Designing a minibinder against a bacterial GAF domain-containing protein

Our target is a bacterial GAF domain-containing protein, or possibly one domain of it. The site spans helices, loops and a little strand, and offers hydrophobic side chains, exposed backbone and several charges.

The target sequence: MSTTQSVIDAFQSLVSDLLANVGASRTTIRLDVPAHGFRVNAVVAEARAPGVSSMAVTGSIDQRKTQTVSWLERERRILVQNDCSTAEVQPPKELMHVHGTRAMMLAPIVRDDALAGWISVHYNVSVREWSAADVAALESAVDATHEILDRA

Our starting binder, 72 residues long: GLTEHQRRLLRWLRDDKAHIRKAWRRMERGEPPDDDDDDDDDGFSYSFYVIAVYALRELYAELGLDLDAYLR

Every binding outcome here, like every structure, comes from prediction rather than measurement.

Let's begin with three parts of the binder. Its first helix uses His5 and Gln6 to hydrogen-bond to the target's backbone. An acidic loop then passes the target's Lys65 and Lys93. Finally, its second helix lays Phe48 and Ile51 against the target around Val98, while its Glu58 pairs with the target's Arg48.

Mutant 1. The variant with R8Q and S47A is predicted to preserve affinity. Binder position 8 has no stable partner as either arginine or glutamine, and removing the hydroxyl at 47 leaves an alanine that only grazes the target's Ile61. Neither original side chain seems to contribute much in this pose. We keep the starting design.

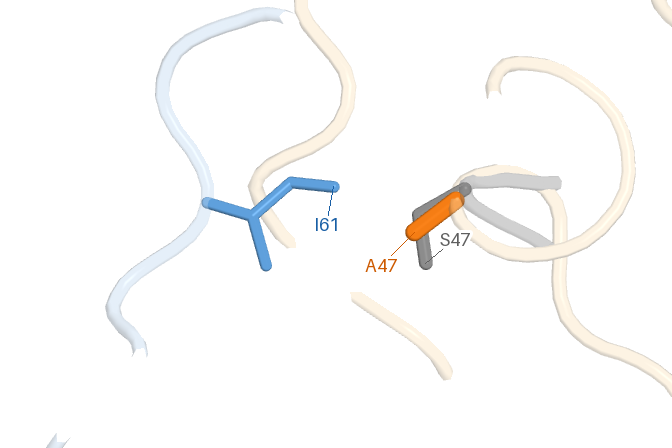
S47A beside the target's Ile61, with the old side chain in gray, the new one in orange and the target in blue. Each close-up shows one of several predicted models, with close polar atoms joined by dashes; only those that persist from model to model count as bonds in the text.

Mutant 2. Next to the best design so far, the variant with S47A and I51T is predicted to bind about equally well. The smaller, more polar threonine keeps isoleucine's contacts with the target's Glu94, Val98 and His99 but no longer reaches Ile61. The binder's Ala47 has no lasting contact, while its Arg8 and Trp12 gain some, which may compensate. Neither mutation is kept.

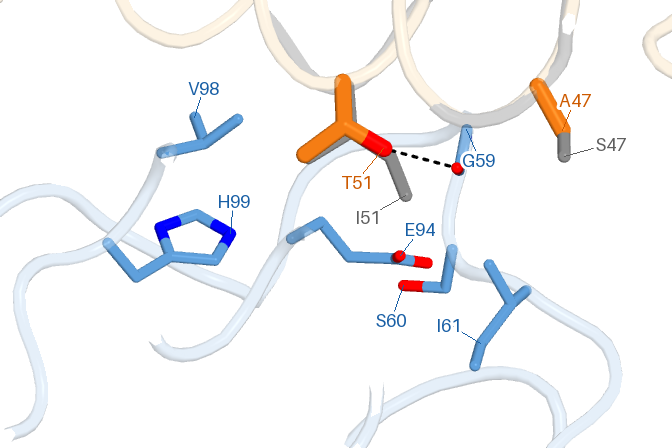
I51T and S47A, with target residues including Ile61, Glu94, Val98 and His99.

Mutant 3. Against the target, the variant with T3S and I51T is predicted to perform worse than the best design so far. The binder's Thr51 again misses the target's Ile61, and position 3, previously free, now brushes target Gly51. Elsewhere, the binder's His5 loses a hydrogen bond, and its Gly43 and Phe44 leave the target's Lys93. Since I51T is tolerated alongside S47A, we can't simply blame that threonine.

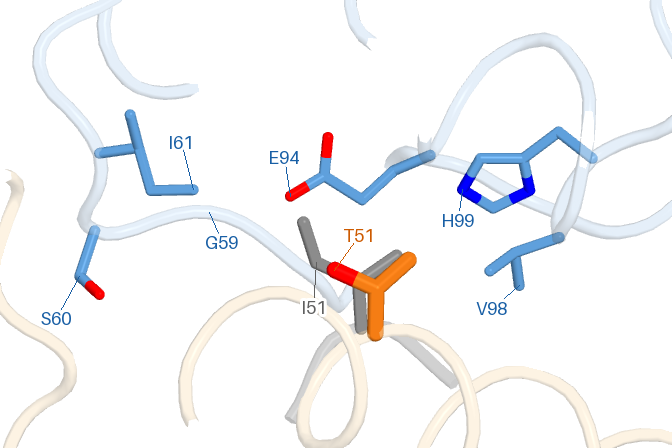
I51T, with target residues including Ile61, Glu94, Val98 and His99.

Mutant 4. With H5S, the binder's predicted hold on the target loosens sharply. Histidine hydrogen-bonds to the backbone of the target's Val98 and Gly100 and rests against His99 and Gly100. Serine merely skims the target's Gly51 and Asn124. It is polar too, but probably too short to reach the same backbone groups.

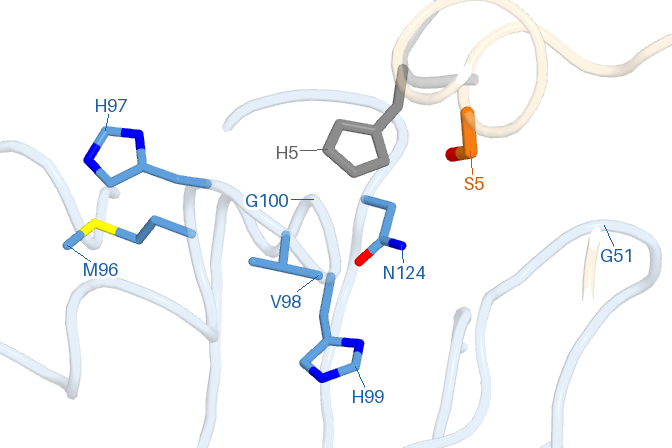
H5S, with target residues including Gly51, Val98, His99, Gly100 and Asn124.

Mutant 5. Now we make R8Q alone, and the computed outcome for binding is essentially no change. Neither side chain engages the target steadily, so the charge at this first-helix position appears dispensable in the starting design, which remains our reference.

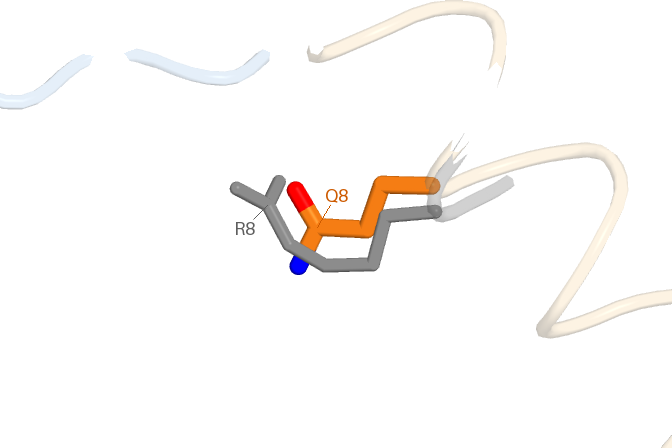
R8Q, with no target residue near enough to draw.

Mutant 6. When L9I and A52L are introduced into the best design so far, predicted binding weakens. Binder position 9 touches the target only lightly before and after, while leucine at 52 turns a glancing contact with the target's Val98 into proper packing. Yet the binder's His5 and Gln6 each lose a hydrogen bond to the target's backbone. Perhaps the new shapes displace the first helix, though we can't separate their effects.

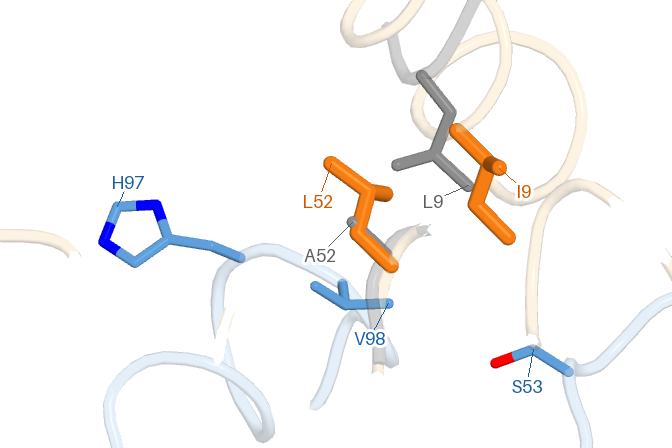
L9I and A52L near the target's Ser53, His97 and Val98.

Mutant 7. The variant with V50K and I51Q is predicted to lower affinity greatly. Binder position 50 has no settled contact either way. Glutamine at 51 gains hydrogen bonds to the target's Glu94 and His99 but gives up packing against Ile61 and His99, and the binder's loop loses contacts too. Burying an amide means stripping away its water, a cost the new bonds may not repay.

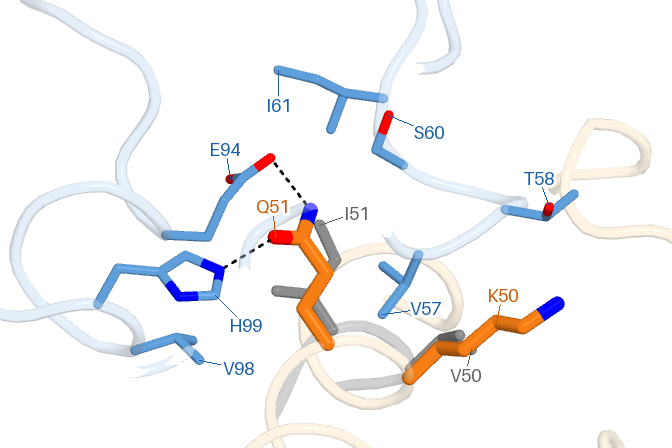
I51Q and V50K, with target residues including Ile61, Glu94, Val98 and His99.

Mutant 8. Next to the best design so far, the variant with D39E and D42N is predicted to bind better. In the binder's loop, Glu39 keeps the salt bridge that aspartate makes with the target's Lys93, and position 42 still has no regular partner. The contacts don't explain the gain; longer reach or less crowding of negative charge might. We carry both mutations forward.

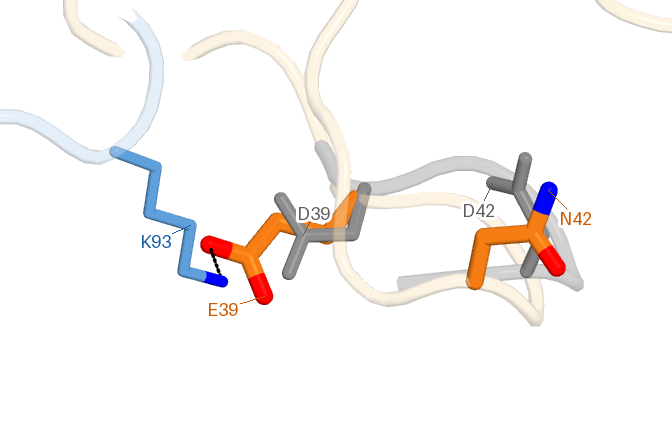
D39E and D42N with the target's Lys93.

Mutant 9. Against the target, the variant with D35L and F44Q performs far worse in prediction than the best design so far. Beforehand, the binder's Asp35 lies against the target's Lys65, and its Phe44 against the target's Lys93 and His97. Afterward, the binder cannot be placed reliably. Losing the loop's aromatic ring, one of its charges, or both could be responsible.

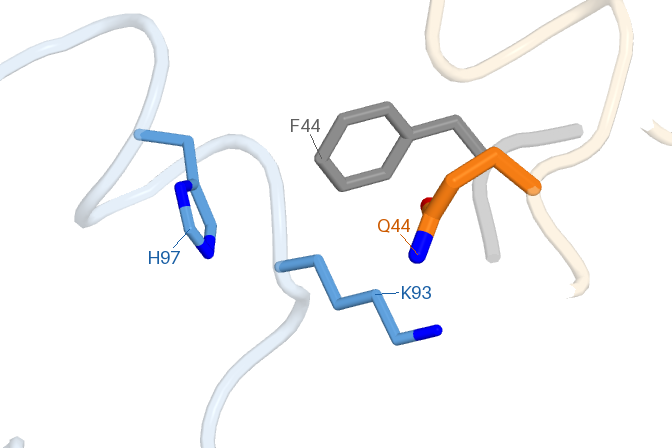
F44Q laid onto the earlier design's pose, beside the target's Lys93 and His97.

Mutant 10. With H5N, the binder's modelled hold on the target tightens. Asparagine keeps the hydrogen bond to the target's Val98 backbone and still lies against Gly100, while giving up histidine's other contacts. The binder's Thr3 also settles against the target's Gly51. A compact amide may make the bond while letting the helix sit more comfortably. H5N joins D39E and D42N in the best design so far.

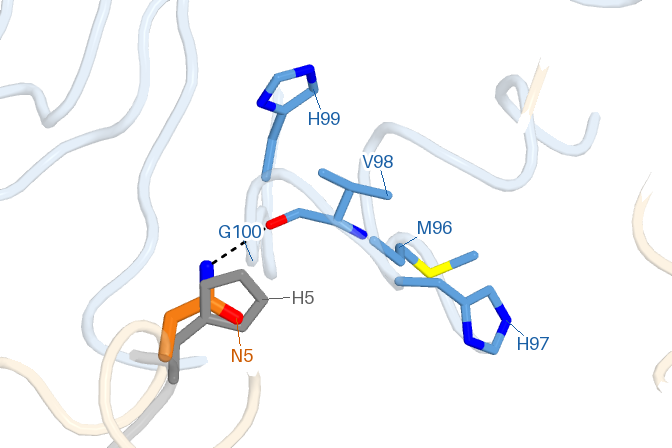
H5N beside the target's stretch from Met96 to Gly100.

Mutant 11. We make the mutation D35E, and the predicted outcome for binding is about the same. Both acids lie against the target's Lys65 and form a salt bridge with it. The longer glutamate also approaches the target's negatively charged Asp62, so its reach brings no evident benefit. The aspartate stays.

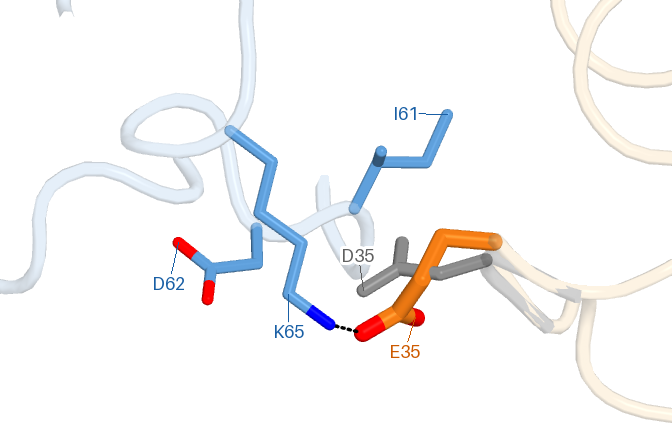
D35E with the target's Ile61, Asp62 and Lys65.

Mutant 12. When N5T is introduced, predicted binding is greatly weakened. The hydrogen bond to the target's Val98 backbone disappears, leaving only faint contact with Val98, His99 and Gly100. Recall serine at this position: both carry their polar group close to their own backbone, and both probably fall short of a partner that asparagine and histidine can reach.

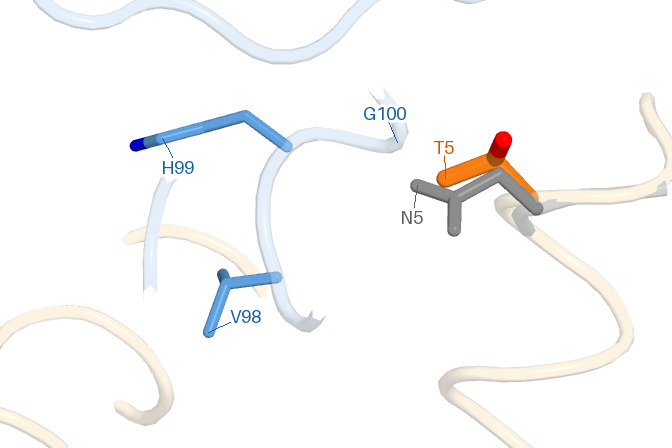
N5T with the target's Val98, His99 and Gly100.

Mutant 13. Variant Q6H is computed to lower affinity substantially. Like glutamine, histidine rests against the target's Gly51 and hydrogen-bonds to its backbone, so the local contacts offer no explanation. The binder's neighbouring Asn5 does lose its packing against the target's Gly100, which suggests that the rigid ring may shift the first helix.

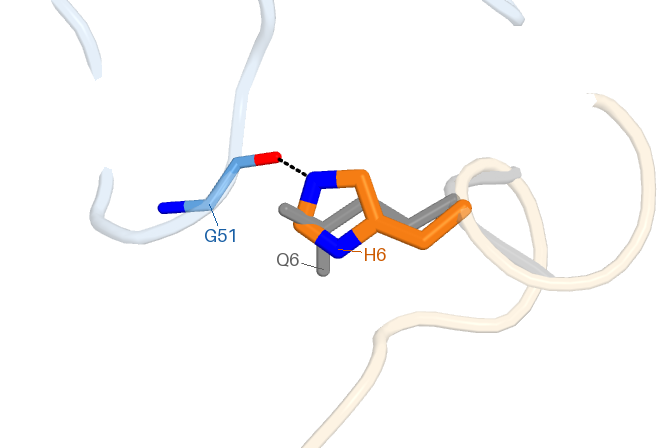
Q6H beside the target's Gly51.

Mutant 14. Next to the best design so far, the variant with I51D and E58D is predicted to bind worse. Aspartate at 51 hydrogen-bonds to the target's His99 but puts a negative charge beside Glu94, where isoleucine offers a nonpolar surface. Shortening the binder's Glu58 removes both its salt bridge with the target's Arg48 and its bond to the backbone of target Ser54. Either mutation could account for the decline.

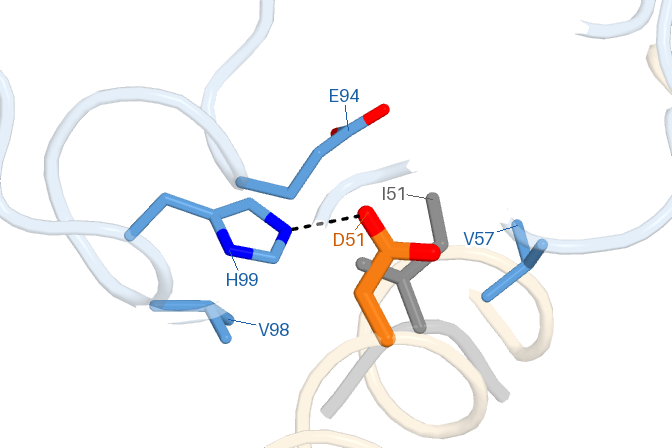
I51D among the target's Val57, Glu94, Val98 and His99.

Mutant 15. Against the target, the variant with L9I and D35R is predicted to perform on par with the best design so far. Arginine trades the salt bridge with the target's Lys65 for one with Glu94, bonds to the Asp62 backbone, and lies along Ile61, Lys65 and Thr66. The binder's Asp36 takes over the lysine pairing, while position 9 loses most of its contact with the target's Val98. Gains and losses may cancel, and we keep neither mutation.

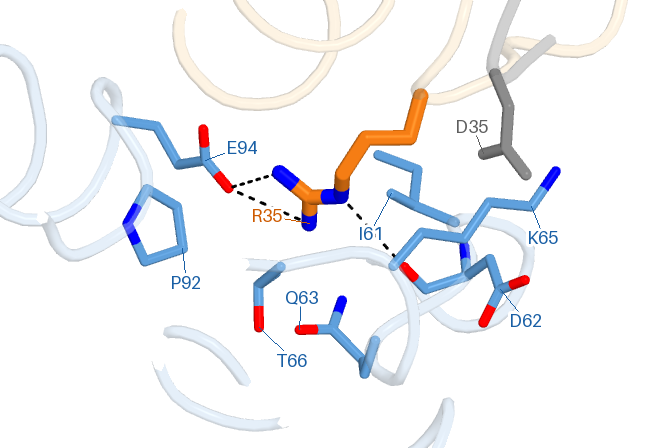
D35R, with target residues including Ile61, Asp62, Lys65, Thr66 and Glu94.

Mutant 16. With E39K and A55Y, the binder's predicted hold loosens greatly. Reversing the charge at 39 removes the salt bridge to the target's Lys93. Tyrosine presses against the target's Ser53 and Val98, which alanine only grazes, but the binder's Gln6 leaves target Gly51 and its Ile51 leaves target His99. Charge repulsion and crowding are both plausible causes.

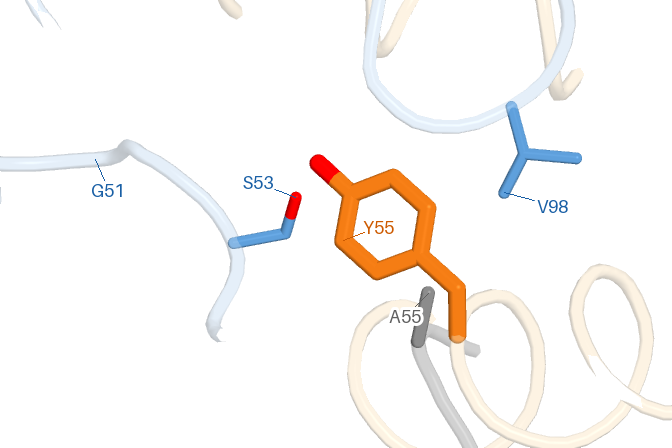
A55Y with the target's Gly51, Ser53 and Val98.

Mutant 17. We make N5A and R8T together, and the predicted outcome for binding is a steep decline. In the best design so far, the binder's Asn5 and Arg8 hydrogen-bond to the backbone of the target's Val98 and His97, respectively. The mutant has no trustworthy pose to inspect. Alanine's side chain cannot hydrogen-bond, which fits what we have seen at position 5, but R8T may contribute too.

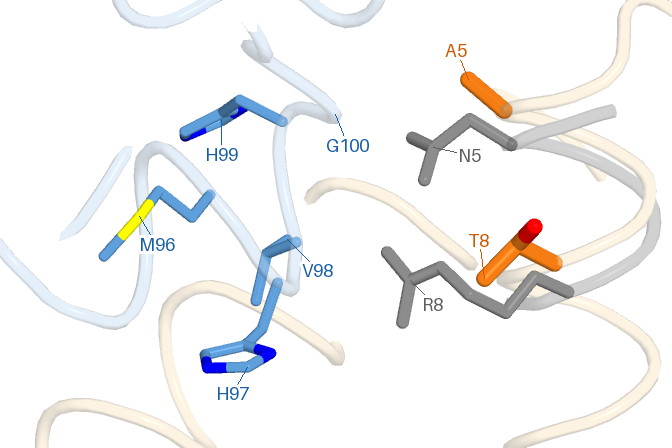
N5A and R8T beside the target's stretch from Met96 to Gly100.

The best design overall is mutant 10, carrying H5N, D39E and D42N. It is predicted to bind far better than the start, and its interface is modelled with confidence.

Its sequence: GLTENQRRLLRWLRDDKAHIRKAWRRMERGEPPDDDDDEDDNGFSYSFYVIAVYALRELYAELGLDLDAYLR

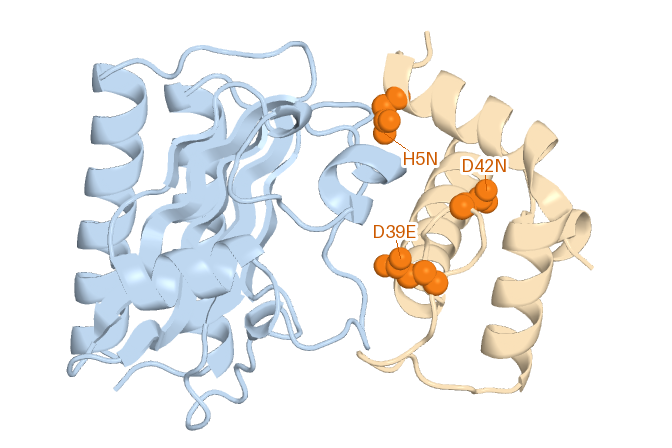
The whole final complex, with the target in pale blue, the binder in pale orange and the side chains that differ from the start as orange spheres.

So what does this target want? On the binder's first helix, the predictions favor side chains that reach exposed backbone: asparagine at 5 for the target's Val98, and glutamine at 6 for its Gly51. Single mutations give us the clearest evidence here, arguing against serine or threonine at 5 and histidine at 6.

On the second helix, they favor a hydrophobic face, with the binder's Phe48, Ile51 and Ala52 gathered around the target's Val98, although Phe48 itself is never varied. Glutamate at binder position 58 has the length to reach the target's Arg48. In the loop, the favored design sets Glu39 and Phe44 against the target's Lys93, with a neutral asparagine at 42. Binder position 35 is more permissive, accepting either acid or, alongside L9I, arginine.

The remaining cautions come from paired mutations, so they are less certain. The predictions disfavor binders with glutamine or aspartate at 51, added bulk at 52 or 55, a shorter acid at 58, lysine at 39, or leucine at 35 together with glutamine at 44. Overall, they favor preserving the backbone bonds and packing around the target's Val98 and Gly51 over simply adding contacts.